Fitting a nanobody to a DUF1428 domain-containing protein

The site on this DUF1428 domain-containing protein from Pseudomonadota mixes oily phenylalanines and methionines with acidic and basic side chains, spread across helices, strands and loops. The chemical problem is to cover such a surface when some groups are better off away from water and others need a polar partner to replace it.

Target sequence: MSERTGLLRPCSCTTREEHCHYVDGFLLAVPKDRLDDYKQIAEAAAGLFMEWGATSYMEAVADDVPYGELTSFPRAVMAKDDEVVIFSYITYPSKAVRDAAQKKMMENERMKPMMEDMPFDGKRMIFGGFKAIVER

Starting nanobody sequence: QVQLQESGGGLVQAGGSLRLSCAGSGRTEDLMEMAWFRQAPGKEREFVSSIISFLGIKVYRDSVKGRFTIARDNAANAVYLQMNSLKPEDTAVYYCAAGEYQNSFDYWGQGTQVTVSS

The two are predicted to dock like this:
């Protein structure tokens, strides 16, 4: 049935999760007047992560995202009135590739100047690694 | 486990510079964030700066931004705090901290004294 995924196996992830993508997910708040600066930094980061083995890279800006009563994307990052929420992810063929890419990012010299003036409050950014369980 | 050891503190005149070092040992590969905190006598411990393993994102307390620079040396498993244009109000015990999650610090050093005289 699912033999058509020549690049990837269908993700019915078992104990042999080496065939499933690994995902880094991110949520952050960017000042509305710094969004272009953020985009430039994201373009540079995307290039490096794709070079280091990521399979995809996505940066998305909130458009139809409610504030909610209990929990929501804006609440999760304590977004201020002058900020917009960014939802981002990077996918990798494995956790090993993801871990190596993160190490390369920590060691690279190309983005160091950008790291000194990031257009968001890093303390309010949330992120983590996820194992894919369904993928198409 | 992770063990942290600070060094580089001392006495310096206002306007001077110091470089703090924090050497990590043990299972440091799982650390997501390494940070510097400081505590002056009679005050609450406060955040100074951190570096987040993902992307190497650097965070600074507003009052030190532009004067202090955090850096990481992966080969030495070390984090540094370069402190320039020091002021008497920077006088404190500086602590190195680290955690396996962002904004969660489970490992702490013993602290190193920084004294800035006028």
């Amino acid at each position: 049935m699912s033999e058509r995924t020549g690049l990837l196996r269908p993700c019915s992830c078992t104990t042999r999760e080496e065939h499933c993508h690994y995902v880094d997910g991110f949520l952050l708040a960017v000042p509305k007047d710094r969004l272009d600066d953020y985009k430039q930094i994201a373009e540079a980061a995307a290039g490096l992560f794709m070079e280091w083995g990521a399979t995809s890279y996505m940066e998305a800006v909130a458009d139809d995202v409610p504030y909610g009563e209990l929990t929501s994307f804006p609440r999760a990052v304590m977004a201020k009135d002058d900020e917009v929420v960014i939802f981002s992810y990077i996918t990798y063929p494995s956790k090993a590739v993801r871990d190596a890419a993160q190490k390369k990012m920590m060691e690279n010299e190309r983005m160091k100047p950008m790291m000194e003036d990031m257009p968001f409050d890093g303390k309010r950014m949330i992120f983590g690694g996820f194992k894919a369980i369904v993928e198409r | 486990q992770v063990q942290l050891q600070e060094s580089g503190g001392g006495l310096v005149q206002a306007g001077g510079s110091l470089r703090l070092s924090c050497a990590g040992s043990g299972r440091t590969e799982d650390l997501m964030e390494m940070a510097w905190f400081r505590q002056a006598p009679g005050k609450e411990r406060e955040f100074v700066s951190s570096i987040i393993s993902f992307l190497g994102i650097k965070v600074y307390r507003d009052s030190v931004k532009g004067r202090f620079t955090i850096a990481r040396d992966n080969a030495a498993n070390a984090v540094y705090l370069q402190m320039n244009s020091l002021k008497p109000e920077d006088t404190a015990v500086y602590y190195c901290a680290a955690g396996e999650y962002q904004n969660s610090f489970d490992y702490w050093g013993q602290g190193t004294q920084v004294t800035v005289s006028s």

All structures and shifts in binding described here come from computation, not measurement. Residues are numbered sequentially along each chain, without an antibody numbering scheme, and CDR1, CDR2 and CDR3 are the nanobody's binding loops. Each trial modifies the best design so far and is compared with it.

Trial 1. Changing F to L at position 54, in CDR2, leaves predicted binding about level. The binder's F54 rests against target F26, Q102 and F127, and leucine reaches the same residues, while binder I57 picks up target M115. A smaller hydrophobic side chain apparently does much the same job as the ring. The starting design stays in place.

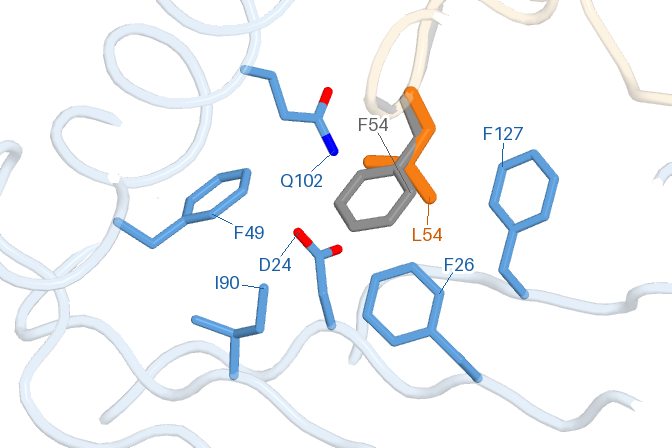
F to L at position 54, with the old side chain gray, the new one orange and target residues, including F26, Q102 and F127, blue. Dashes in these pictures mark polar contacts in a single prediction; the text follows the consensus of the predictions, so the two can differ.

Trial 2. Next in CDR2, L to P at position 55 brings a predicted loss. Leucine lies against target F49 and M105, whereas the proline variant cannot be placed reliably on the target. Proline restricts the backbone and lacks an amide hydrogen, so it may distort the loop. The change is dropped.

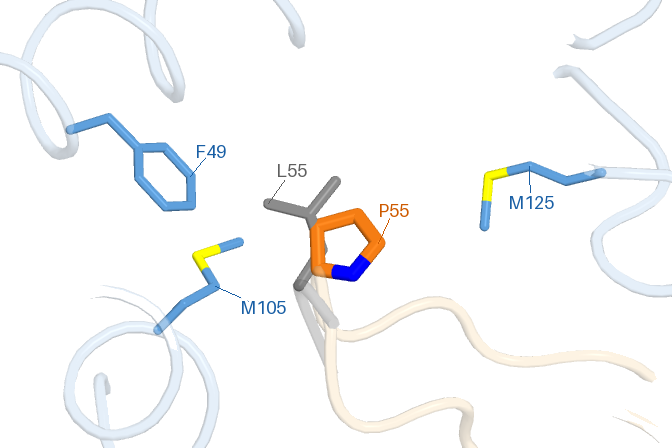
L to P at position 55, near target F49, M105 and M125.

Trial 3. M to K at position 32, in CDR1, together with F to L at position 54, makes no appreciable predicted difference. Binder M32 touches target F127, but lysine gives up that contact and sits near target R98, another positive charge. L54 keeps target F26 and F127 but not Q102. Hydrogen bonds from binder Y60 to target E116 and from binder N103 to the target K123 side chain also disappear. These contacts look unfavorable and do not explain the even result. Neither change is kept.

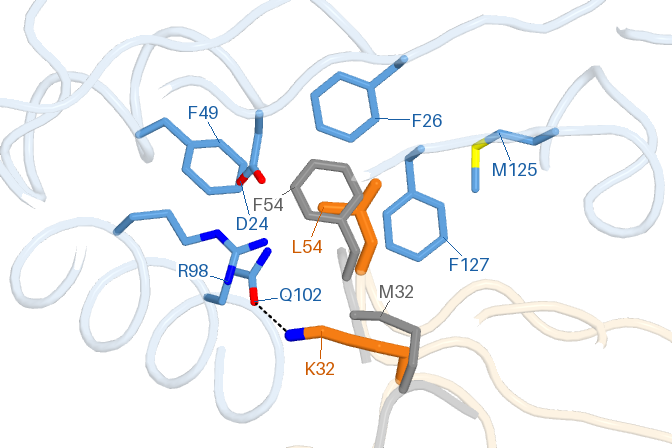
F to L at position 54 and M to K at position 32, with target F26, R98, Q102 and F127.

Trial 4. With L to T at position 55 and G to S at position 56, both in CDR2, predicted binding holds steady. Threonine trades leucine's packing against target F49 and M105 for glancing contact with F26, M105 and M115. Serine, like glycine, only grazes the target. Elsewhere, binder I57 reaches target M118 and framework N74 hydrogen-bonds to the backbone of target M106, which may offset the lost packing. The pair is set aside.

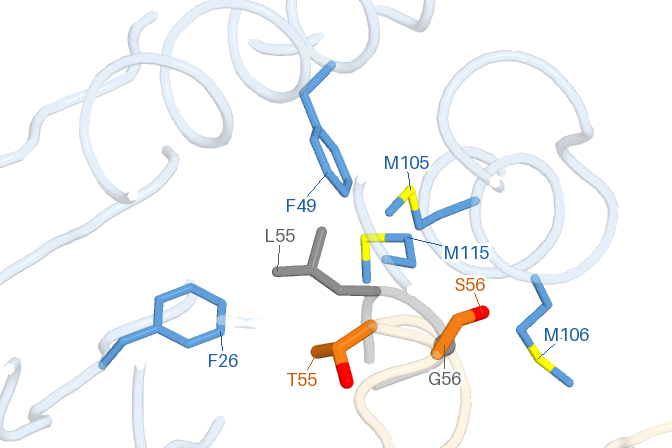
L to T at position 55 and G to S at position 56, beside target F26, F49, M105, M106 and M115.

Trial 5. Pairing L to I at position 55 with V to P at position 59, also in CDR2, yields neither a predicted gain nor a loss. Isoleucine meets target M125 in place of F49 and M105, and proline covers target G122 and K123 as valine does. Binder Y60 loses its hydrogen bond to target E116, and binder Q102 and N103 lose theirs to the backbone of target G122 and K123, respectively. The separate effects cannot be read from this pair, which is not carried forward.

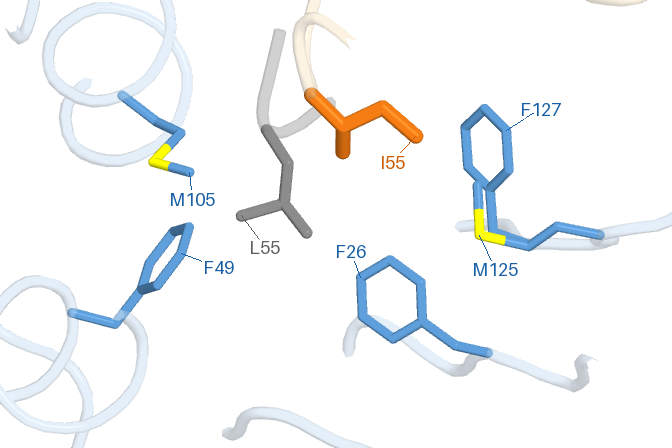
L to I at position 55, among target F49, M105, M125 and F127.

Trial 6. A change of I to R at position 52, in CDR2, results in a predicted loss. Isoleucine sits against the ring of target F127, and no dependable bound arrangement emerges for arginine. A long, charged side chain is probably hard to accommodate beside that nonpolar ring. I52 stays.

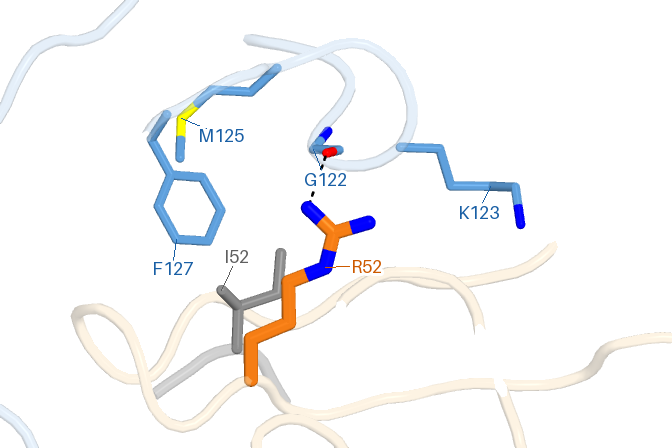
I to R at position 52, with target G122, K123, M125 and F127.

Trial 7. K to W at position 58, in CDR2, and Q to Y at position 102, in CDR3, together give a predicted loss. Binder K58 forms a salt bridge with target E116, while binder Q102 hydrogen-bonds to the backbone of target G122 and M125 and leans on F127. The variant's placement is uncertain. Tryptophan cannot supply the charge and tyrosine may not fit where glutamine does, so either could be responsible. Both are discarded.

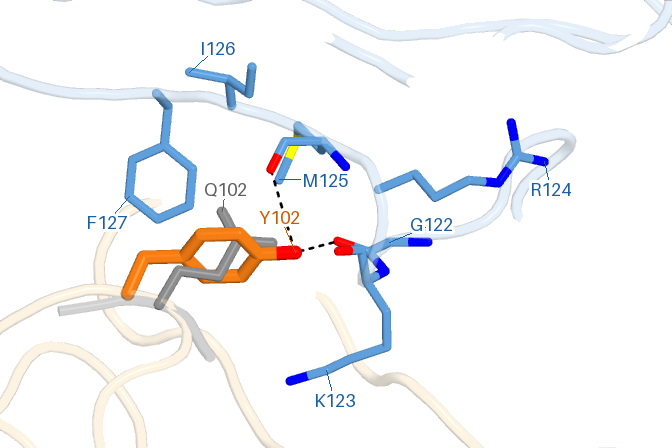
Q to Y at binder position 102, alongside target G122, K123, M125 and F127.

Trial 8. Combining S to D at position 53 with I to D at position 57, both in CDR2, produces a large predicted loss. S53 only brushes target M106, but I57 nestles against target F120 and M125. There is no trustworthy model of the new contacts. Stripping water from a carboxylate beside oily groups is costly, which offers a plausible reason, although neither change is tested alone. The starting design is still the best design so far.

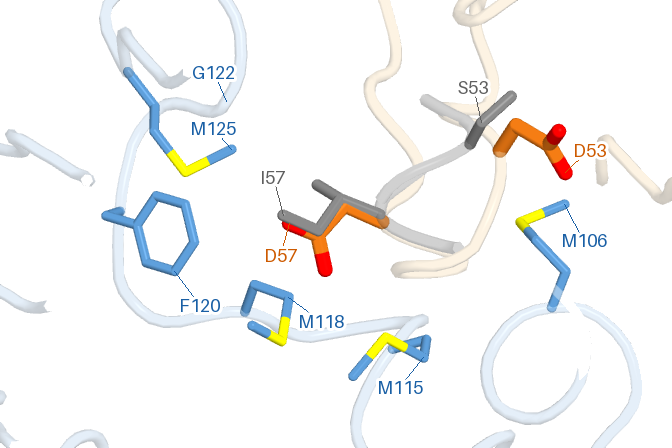
I to D at position 57 and S to D at position 53, overlaid on the earlier design's pose, with target M106, F120 and M125.

Trial 9. Changing F to W at position 54 gives a predicted gain. Phenylalanine contacts target F26, Q102 and F127. Tryptophan keeps F26 and Q102, leaves F127, and extends to F49, M105 and M106 on the target's helices. Binder L55 shifts from target M105 to F127, and binder I57 adds target M118. Since leucine at position 54 only matches phenylalanine, the benefit probably comes from the broader reach of the indole ring. The W54 variant becomes the best design so far.

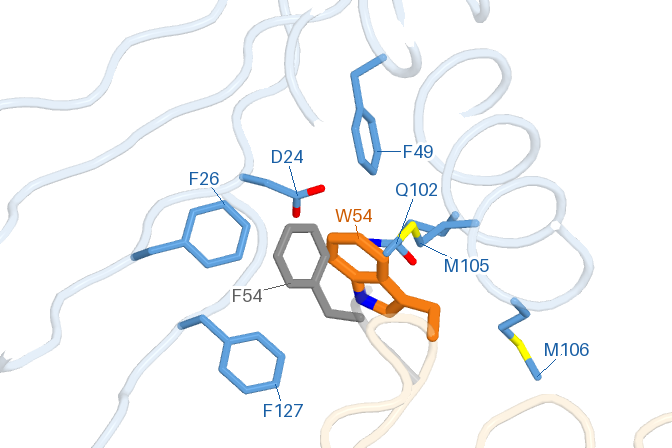
F to W at position 54, with target F26, F49, Q102, M105, M106 and F127.

Trial 10. In CDR3, Q to G at position 102 and N to Y at position 103 lead to a large predicted loss. Binder Q102 hydrogen-bonds to the backbone of target G122 and M125, and binder N103 to the backbone and side chain of target K123. The variant finds no convincing position on the target. Removing both amides likely undoes this polar anchoring, though the share of each is unknown. Neither change survives.

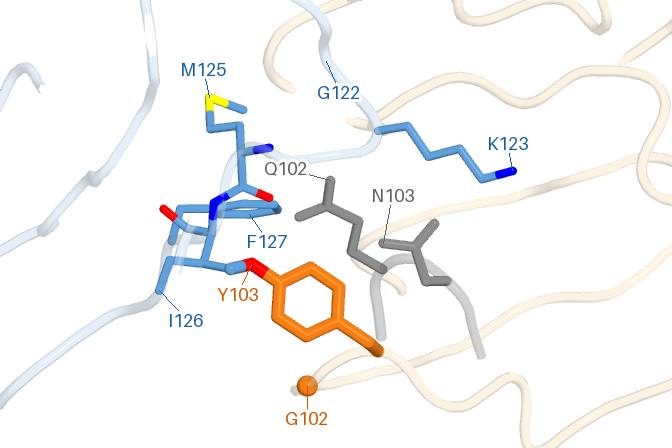
N to Y at position 103 and Q to G at position 102 of the binder, near target G122, K123, M125 and F127.

Trial 11. W to F at position 54 with N to G at position 103 comes out as a large predicted loss. Phenylalanine retains target F26 and F49 but meets I90 and F127 instead of Q102, M105 and M106. Glycine makes no lasting contact where asparagine bonds to target K123, and binder L55 slips off target F26 and F127. Undoing the tryptophan presumably accounts for some of the damage, and its size suggests that N103 matters too. W54 and N103 are retained.

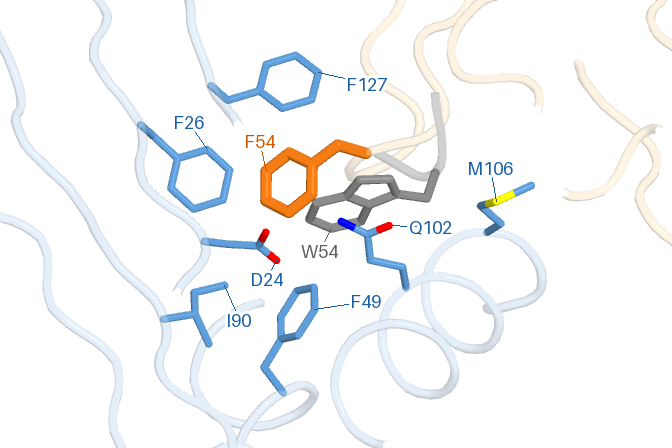
W to F at position 54, among target F26, F49, I90, Q102, M106 and F127.

Trial 12. For L to I at position 55 plus I to Y at position 57, the outcome is a predicted loss. Position 55 keeps target F127 but lets go of F26. Tyrosine holds target M118 and F120, exchanges M125 for G122, and hydrogen-bonds to the backbone of F120 and G122. Meanwhile, binder F47 parts from target K123 and binder V59 from target G122. The bulky ring may displace its neighbors at a cost the new bonds do not repay. The pair is rejected.

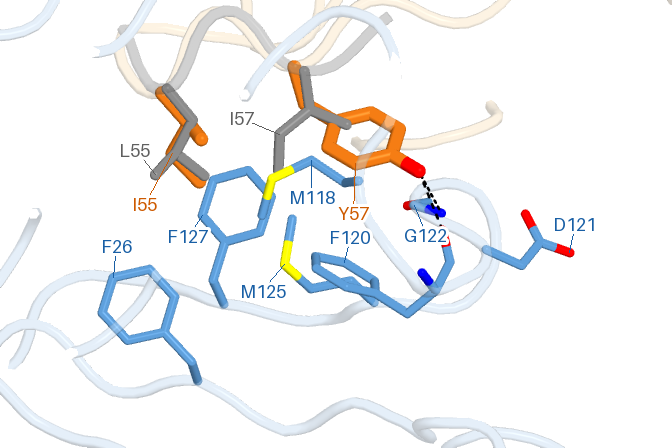
I to Y at position 57 and L to I at position 55, with target F26, M118, F120, G122, M125 and F127.

Trial 13. Shortening Q to N at binder position 102 leaves predicted binding essentially unchanged. Asparagine still hydrogen-bonds to the backbone of target M125 and touches F127, but no longer bonds to G122. That bond seems dispensable while the other contacts remain. Glutamine stays.

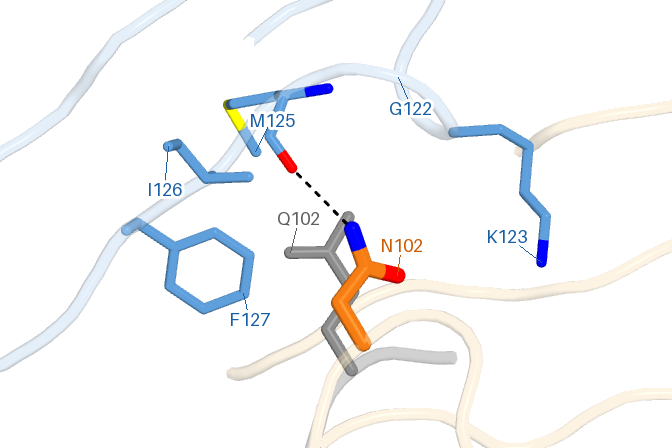
Q to N at binder position 102, beside target G122, M125 and F127.

Trial 14. On its own, L to I at position 55 delivers a predicted gain. Both isomers lie against target F26 and F127, and binder Q102 adds a hydrogen bond to the backbone of target K123. The contacts explain little, though branching closer to the backbone may seat the loop better. This result points to Y57 as the liability in trial 12, while the even outcome of trial 5 could reflect P59 or the absence of W54. I55 joins W54 in the best design so far.

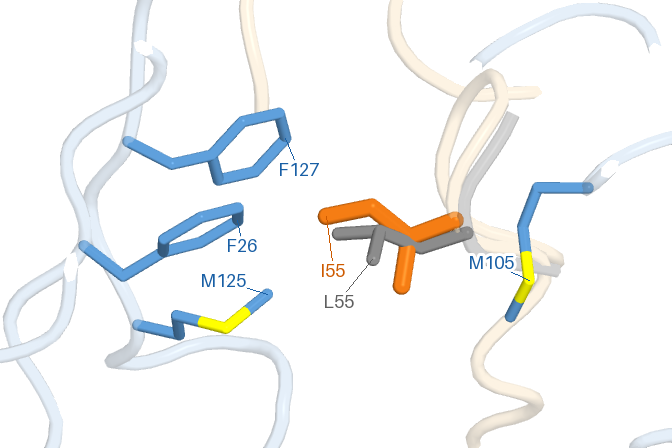
L to I at position 55, with target F26, M105, M125 and F127.

Trial 15. S to D at position 50, in CDR2, and E to K at position 100, in CDR3, bring a predicted gain. Serine hardly reaches target K123, whereas aspartate forms a salt bridge with it. Position 100 has no persistent target contact either way. Binder E33 gives up its own salt bridge to K123, binder Q102 loses its bond to that residue's backbone, and binder M32 leaves target F127. D50 may be a better-placed partner for the lysine, but an indirect contribution from K100 cannot be excluded. Both changes are carried forward.

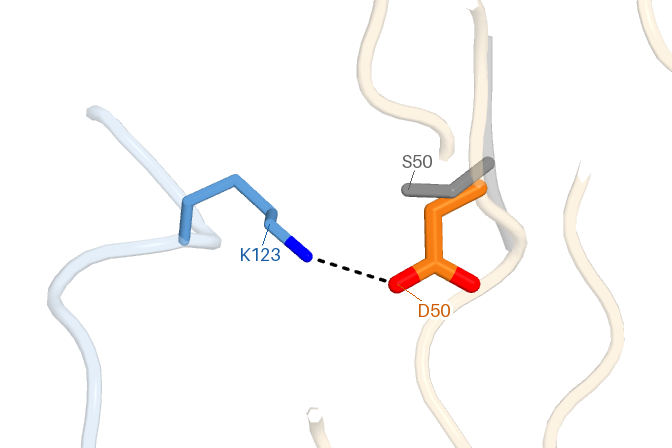
S to D at position 50, next to target K123.

The best design overall carries D50, W54, I55 and K100. It shows a large predicted gain over the start, with moderate confidence in the modelled interface.

Final nanobody sequence: QVQLQESGGGLVQAGGSLRLSCAGSGRTEDLMEMAWFRQAPGKEREFVSDIISWIGIKVYRDSVKGRFTIARDNAANAVYLQMNSLKPEDTAVYYCAAGKYQNSFDYWGQGTQVTVSS

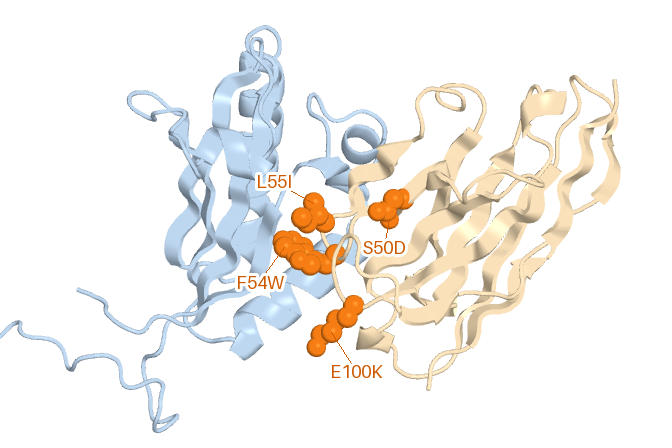
The whole final complex, with the target pale blue, the binder pale orange and the side chains that differ from the start as orange spheres.

Against this target, the predictions favor a hydrophobic CDR2 with polar anchors around it. Tryptophan at position 54 spans target F26, F49, Q102, M105 and M106. Isoleucines at positions 52, 55 and 57 together cover target F26, M118, F120, M125 and F127. In CDR3, amide side chains are favored: glutamine or asparagine at position 102 for the backbone of target M125, and asparagine at 103 for target K123. Complementary charges complete the modelled interface, with binder D50 (tested only alongside K100) facing target K123, binder K58 facing target E116, and framework K65 facing target D117.

The predictions argue against arginine at position 52, proline at 55 and tyrosine at 57. They also disfavor several pairs: aspartates at 53 and 57, aromatic residues at 58 and 102, and glycine at 102 with tyrosine at 103. Overall, they favor keeping charge off the oily patch and preserving close packing, even where a bulkier residue offers extra hydrogen bonds.